Nanobody design against ribosomal protein bS6

The target is small ribosomal subunit protein bS6 from Campylobacterota.

Target sequence: MRKYETMFIVKSTIQPEDIEKQINQVKENITSNGGTIEATDDMGSRQLAYEINKEKRGYYYVIYFEAPTSSILELERLNNINENILRTIFIKYESNKEIGHWQTMADATKKKKTQKEESTTDETTTDKTAVENSNDTTAKPTTDEPVDKSAQEPKSE

Starting nanobody, numbered sequentially along the chain: QVQLQESGGGLVQAGGSLRLSCAASGSLPHILVEGWYRQAPGKQRELVAAIDVFDGPKYANSVKGRFTISRDNAANTVYLQMNSLKPEDTAVYYCNVLRLISGGPTVDYWGQGTQVTVSS

Structure prediction before any mutation:
């Protein structure tokens, strides 16, 4: 059993119910292959850093989980054959320092989710949804013509 | 919050090597792209090397075969190994991280830069 993080992008032009179905399929694949889900982070629909198969937007989702290392190739295969998953990555955390980082991120994700549920429908995070329908998020001020972000000055804070 | 700290710059003879490091002061989850840009006097900043989380390392044509980018997850540090340095590589090198914030925007972080000078 090792600690993993996966980030994957679901095709955002399909119905919201189908997006949820794809996410649930990924979760089921993890548990069916001997994994245990620690935390999930619904990142929502956003503009892609670059176009994938003529898609300019994608639905990002993150899962922190434990699984047998032997299961990861099968999980990768299952996502790769799914036409509704545009991209996927699995990150393995092995050393004590890496596991510490993984645990910190997973715990922060759970804490944020708990705070959101306690605050009920706190609107502080919903402004992001309004940005998804058109032009980029405000946090991406560099709509650079080169994808490599040339000519950007080092003055961000 | 999290800050990026560059190190490893300096003066080196042509043909020499340097290793740049970029360490984050804390956790930076959901990184999409991280890497190095450089800016020489009188020129625009240009991409040198980056790691795309999905597609892996990418390099500018001018540095392919000479520079190698890598990441140490335990140290939260990105490295740029620069071999066979040329005077044309003289520049300020900047670390950059692009990440997603849950419930928020996609955000860039930049270091303050480290000078690399290659003497002929």
């Amino acid at each position: 059993m090792r600690k993993y993080e996966t980030m994957f992008i679901v095709k955002s032009t399909i119905q919201p119910e189908d997006i949820e179905k794809q996410i649930n399929q990924v979760k089921e694949n993890i548990t069916s292959n001997g994994g245990t889900i620690e935390a999930t982070d619904d990142m929502g629909s956003r503009q892609l850093a670059y176009e994938i198969n003529k898609e300019k937007r994608g639905y990002y989702y993150v899962i922190y989980f434990e699984a047998p290392t032997s299961s990861i190739l099968e999980l990768e295969r299952l996502n790769n054959i799914n036409e509704n998953i545009l991209r996927t990555i699995f990150i393995k955390y092995e050393s004590n320092k890496e596991i510490g980082h993984w645990q910190t991120m997973a715990d922060a994700t759970k804490k944020k989710k708990t705070q959101k549920e306690e605050s009920t429908t706190d609107e502080t995070t919903t402004d992001k949804t309004a940005v998804e329908n058109s032009n980029d998020t405000t946090a991406k001020p560099t709509t650079d013509e080169p994808v490599d972000k040339s000519a950007q000055e080092p003055k961000s804070e | 919050q999290v800050q990026l700290q560059e190190s490893g710059g300096g003066l080196v003879q042509a043909g020499g090597s340097l290793r740049l490091s970029c360490a984050a002061s804390g956790s930076l989850p959901h990184i999409l792209v991280e890497g190095w840009y450089r800016q020489a006097p009188g020129k625009q900043r240009e991409l040198v090397a980056a790691i795309d989380v999905f597609d892996g390392p990418k390099y500018a044509n001018s540095v392919k075969g000479r520079f190698t980018i890598s990441r140490d997850n335990a140290a939260n540090t990105v490295y740029l190994q620069m071999n066979s340095l040329k005077p044309e590589d003289t520049a300020v090198y900047y670390c950059n991280v692009l990440r997603l914030i849950s419930g928020g925007p996609t955000v860039d972080y930049w270091g303050q830069g480290t000078q690399v000078t290659v003497s002929s």

All structures and effects on binding described here are computed predictions, not measurements.

Round 1 tries S102→I in the binder's CDR3, where serine hydrogen-bonds to target D41 and rests against M43 and K112. The variant is predicted to bind more weakly. Of those contacts, isoleucine keeps only K112, so losing the hydrogen bond or the M43 contact may be the cost.

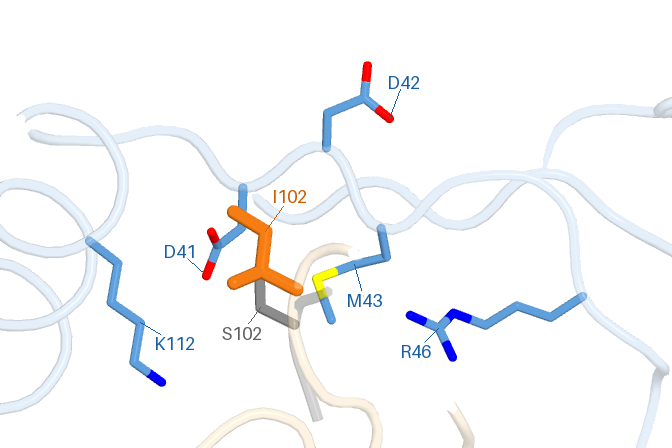
S102→I near target D41, M43 and K112, with the old side chain gray, the new one orange and target residues blue. Throughout, dashed lines are the polar contacts of just the one model drawn; the text counts only contacts that most of the models share.

Round 2 makes G103→Y at a CDR3 glycine that only grazes target R46. Predicted binding is about the same. Tyrosine lies against target D42 and hydrogen-bonds to it, but the binder also shifts, and the edit is not kept.

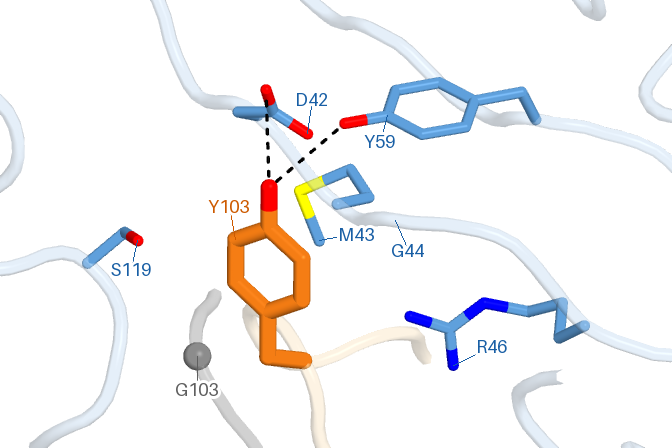
G103→Y near target D42 and R46, with the old binder overlaid on the new pose.

Round 3 tests S102→K, again replacing the serine that touches target D41, M43 and K112. This edit is predicted to boost binding, and the variant becomes the parent sequence. Lysine keeps the M43 contact, while binder H30 moves from target M7 toward D41. The contacts do not clearly explain the gain, since lysine gives up the hydrogen bond and sits near the like-charged target K116.

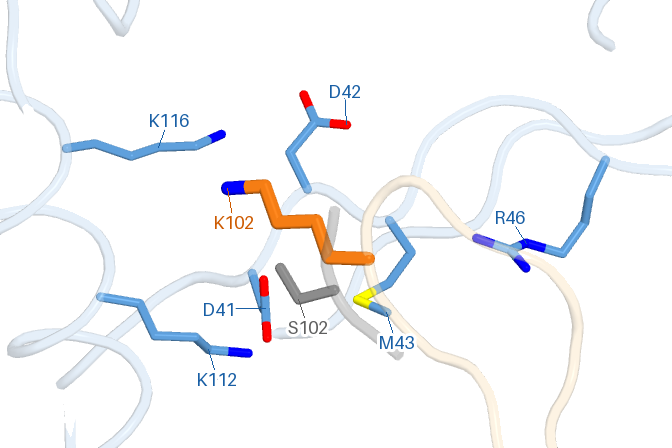
S102→K near target D41, M43, K112 and K116.

In round 4, T106→D replaces a CDR3 threonine at the fringe of target R46. The prediction comes out roughly level, and the parent sequence stays. Aspartate forms a salt bridge with R46, perhaps too exposed to solvent to add much.

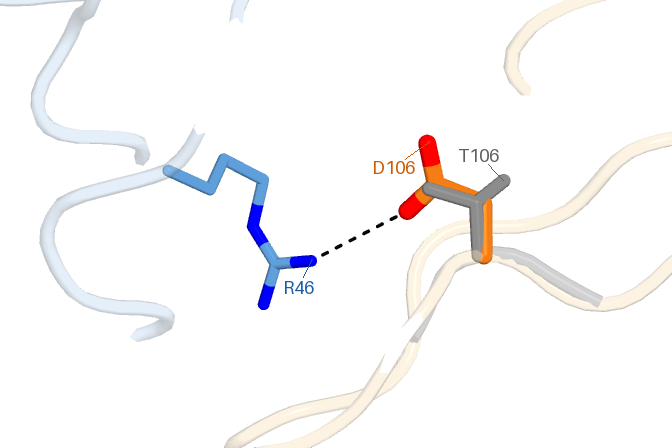
T106→D beside target R46, with the old binder overlaid on the new pose.

Round 5 introduces L100→P in CDR3, where leucine nestles against target M43, R46 and Y60. The variant falls far behind in the prediction. Proline still meets M43 and R46 but no longer reaches Y60. Its short ring probably fills this site poorly and may also distort the loop.

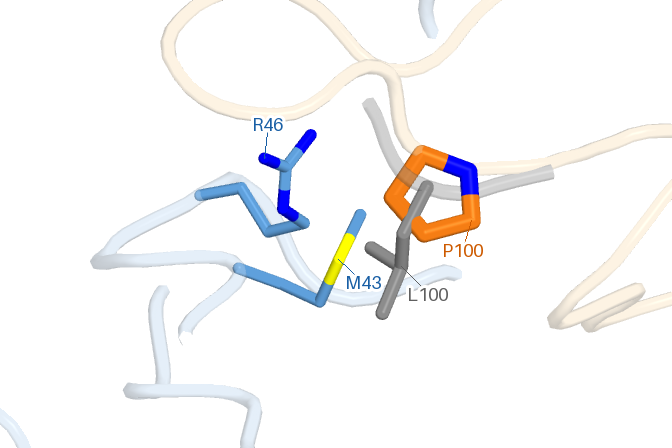
L100→P near target M43 and R46, with the old binder overlaid on the new pose.

Round 6 tries I101→E, at a CDR3 residue that hydrogen-bonds to target R46 through its backbone. Predicted binding hardly changes, and the edit is set aside. Glutamate keeps the same bond, which suggests that the isoleucine side chain contributes little.

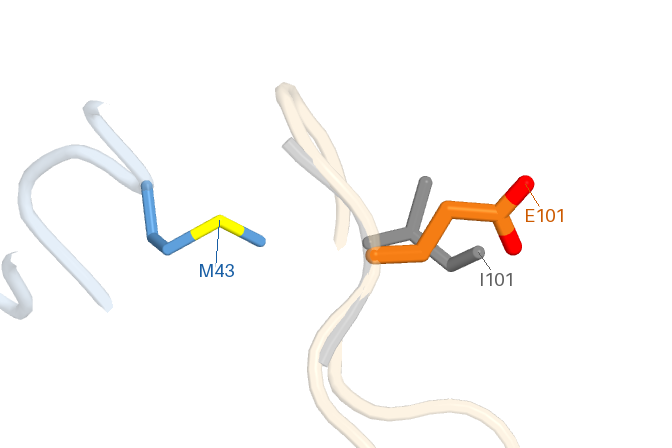
I101→E near target M43.

Round 7 combines P29→S + I101→R + K102→S + V107→I. In the parent sequence, CDR1 residue P29 leans on target M105, I101 bonds to R46, K102 touches M43, and V107 has no lasting contact. The combination is predicted to bind much more weakly. S29 only brushes M105, R101 keeps the backbone bond, S102 hydrogen-bonds to target D41 and K112, and I107 stays clear. Binder H30 also loses D41. Undoing round 3 and loosening the M105 contact could both matter, but their effects cannot be separated.

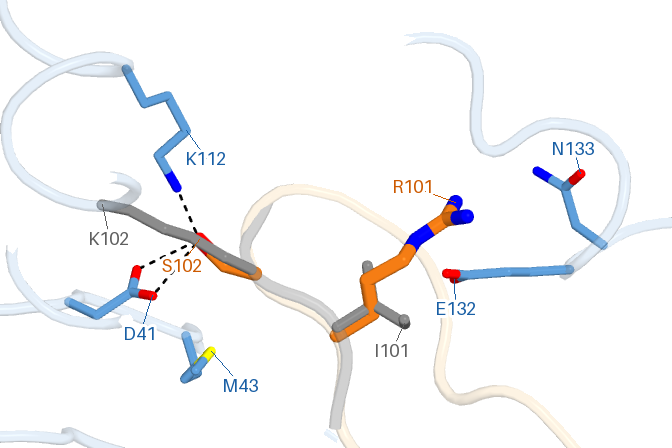
K102→S and I101→R near target D41, M43, K112 and E132, with the old binder overlaid on the new pose.

Round 8 applies P29→S + H30→R + I31→H + I101→P. Binder P29 and I101 contact target M105 and R46 as before, and I31 has no regular partner. H30, in CDR1, hydrogen-bonds to target D41 and sits against M43, V62 and Y64. Together, the edits are predicted to diminish binding sharply. The binder cannot be placed reliably, so there are no new contacts to interpret and no single edit to blame.

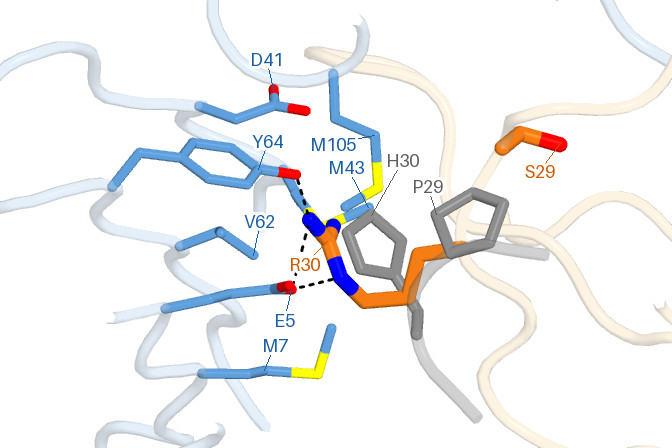
H30→R and P29→S, with target D41, M43, V62, Y64 and M105.

Round 9 takes I101→P alone, at the backbone link to target R46. It comes out far behind in the prediction. The bond survives and binder K102 even gains a salt bridge with target D41, so the contacts do not explain the loss. Since glutamate is tolerated here, proline's constraint on the backbone is a plausible cause. This edit may account for some of round 8.

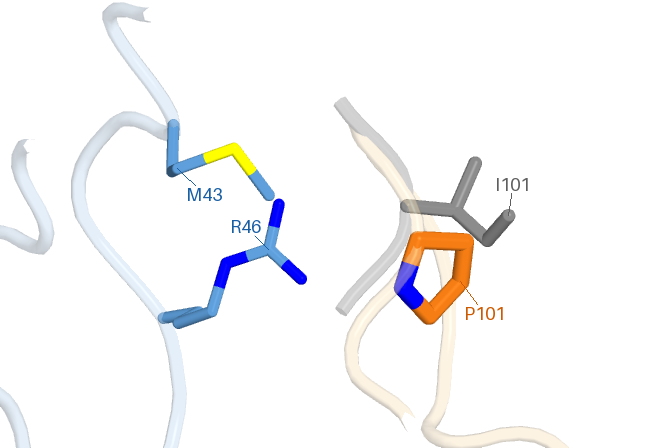
I101→P near target M43 and R46.

Round 10 makes L32→F in CDR1, where leucine lies against target M7. The variant is predicted to bind far more weakly. The binder adopts a different pose, with phenylalanine on target L48. The rigid ring is probably too bulky for the space beside M7.

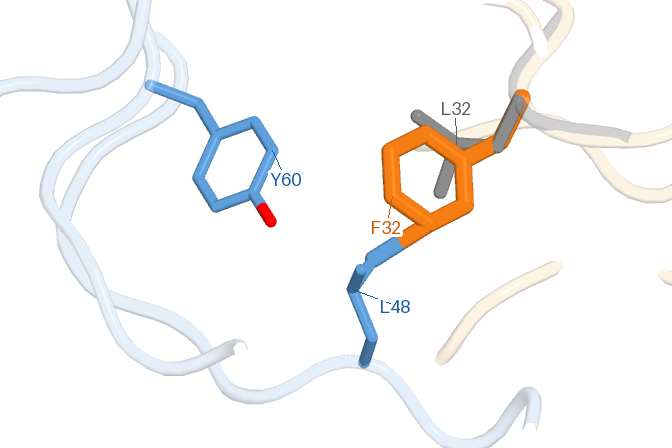
L32→F near target L48 and Y60, with the old binder overlaid on the new pose.

In round 11, S27→G removes a CDR1 side chain that skims target H101 and M105. Predicted binding is essentially unchanged, and the parent sequence stands. Glycine makes no lasting contact, suggesting that serine offers little here.

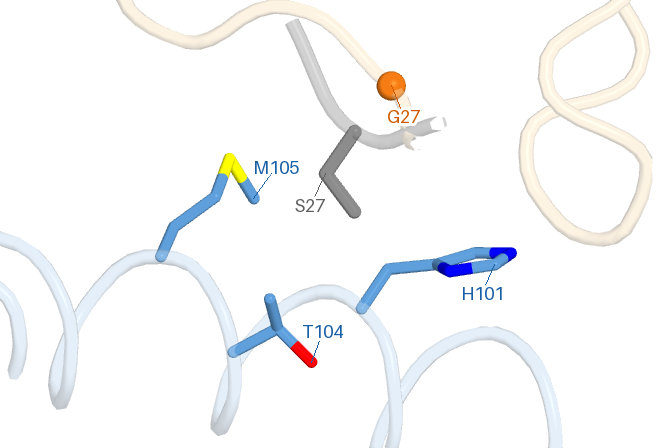
S27→G beside target H101, T104 and M105.

Round 12 tests I101→R by itself, replacing the isoleucine whose backbone bonds to target R46. This variant is predicted to bind more tightly and becomes the parent sequence. Arginine keeps that bond with no new steady contact, while binder D55 loses its hydrogen bond to target Y50. Attraction to the target's acidic tail is a possible reason, though the contacts do not establish it. The result also makes this edit an unlikely sole cause of the loss in round 7.

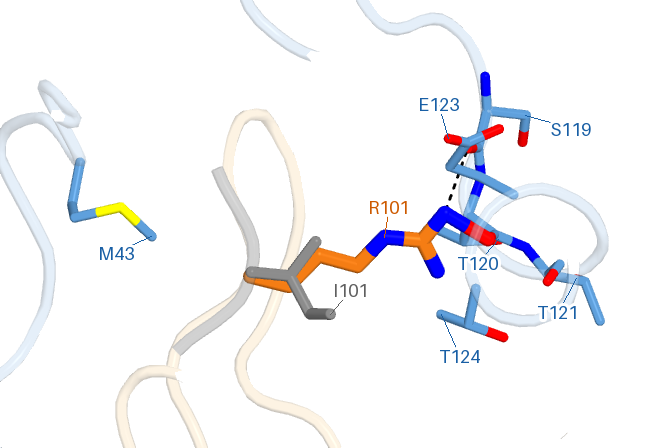
I101→R near target M43 and tail residues including T120 and E123, with the old binder overlaid on the new pose.

Round 13 brings together F54→L + L100→M + R101→T + T106→W. F54, in CDR2, covers target M7, I9, R87, T88 and I89, and L100 meets M7, M43, R46 and Y60. R101 bonds to R46, which T106 grazes. The set is predicted to diminish binding greatly, and no dependable pose emerges. Disturbing both large hydrophobic contacts is a likely reason, although the edit from round 12 is lost too.

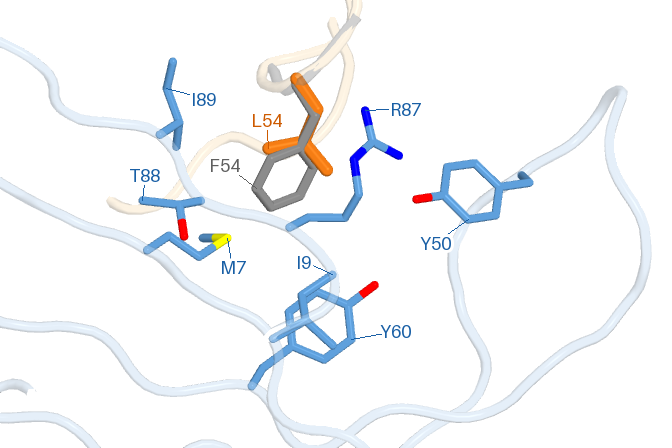
F54→L near target M7, I9, R87, T88 and I89, with the variant overlaid on the earlier design's pose.

Round 14 tries D52→G + K58→R in CDR2 together with L98→I + Y109→S in CDR3. None of the old residues holds a steady contact, though L98 brushes target A49. The variant comes out far behind in the prediction. R58 just reaches target Y50 and the other new residues make no lasting contact. Elsewhere, binder S27 loses target H101 and M105, and binder N73 loses E98. The replaced residues may support the loop shapes, but which ones matter is unresolved.

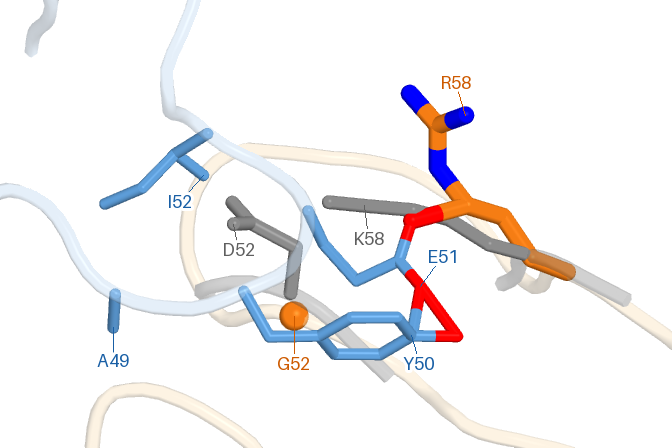
K58→R and D52→G near target A49, Y50 and E51.

Round 15 combines S27→E + L28→I + T106→D + D108→N. In the current parent sequence, S27 hydrogen-bonds to target H101 and touches M105. L28 skims M105, T106 skims R46, and D108 has no regular partner. The variant comes out ahead in the prediction, and all its edits are carried forward. E27 keeps the hydrogen bond and lies along target H101, T104 and M105, while I28 and N108 remain peripheral. D106 forms a salt bridge with R46, and binder D55 regains target Y50. The longer reach of E27 may help, especially as T106→D was neutral on an earlier parent sequence, but no variant isolates it.

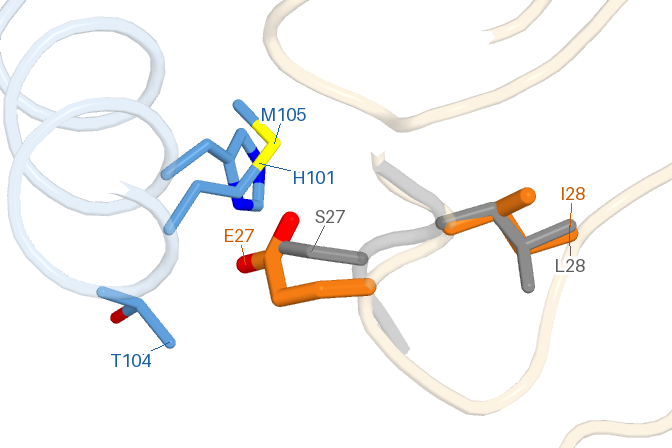
S27→E and L28→I beside target H101, T104 and M105, with the old binder overlaid on the new pose.

Round 16 makes K102→W, replacing the lysine that rests on target M43. The variant is predicted to bind more weakly and is not kept. Tryptophan hydrogen-bonds to the backbone of target D42 and touches K116, but leaves M43. Isoleucine also loses M43, which suggests that an unbranched or small side chain suits this spot better than a bulky hydrophobic one.

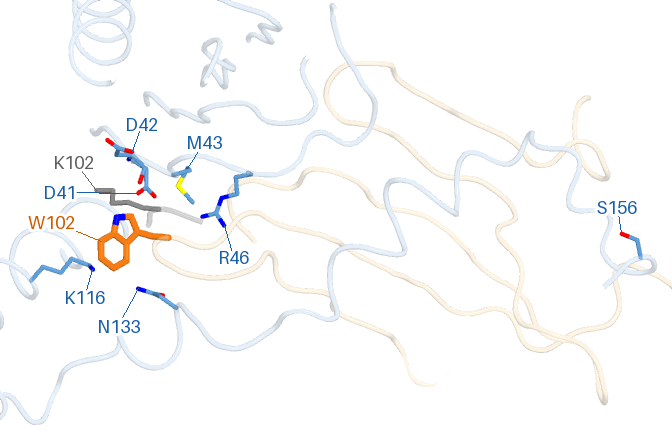
K102→W near target D42, M43 and K116.

The best design is the one from round 15, carrying S27→E + L28→I + I101→R + S102→K + T106→D + D108→N. It is predicted to bind much more tightly than the starting nanobody, with a confidently modelled interface in which binder R99 and R101 both form salt bridges with target E132.

Final sequence: QVQLQESGGGLVQAGGSLRLSCAASGEIPHILVEGWYRQAPGKQRELVAAIDVFDGPKYANSVKGRFTISRDNAANTVYLQMNSLKPEDTAVYYCNVLRLRKGGPDVNYWGQGTQVTVSS

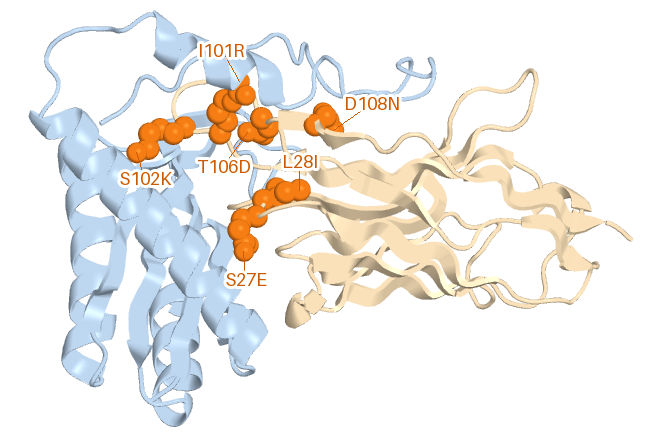
The final complex, with the target pale blue, the binder pale orange and side chains that differ from the start shown as orange spheres.

The predictions favor a binder that covers the target's strand surface around M7, M43, Y60 and I89. That means leucine at binder positions 32 and 100, and keeping F54 and H30, although those two were only changed alongside other edits. Along the target helix bearing H101 and M105, the favored design has P29 and a long polar side chain at 27, supported by framework residues N73, A74 and N76.

In CDR3, the predictions favor arginine at 101, lysine at 102, and a backbone that can bond to target R46 from positions 101 and 104. Binder D55 and D106 pair with target R87 and R46, though an added salt bridge or hydrogen bond alone need not improve predicted binding. The changes to avoid are proline at 100 or 101, phenylalanine at 32, bulky hydrophobic residues at 102, and replacing several residues at once merely because they make little contact with the target.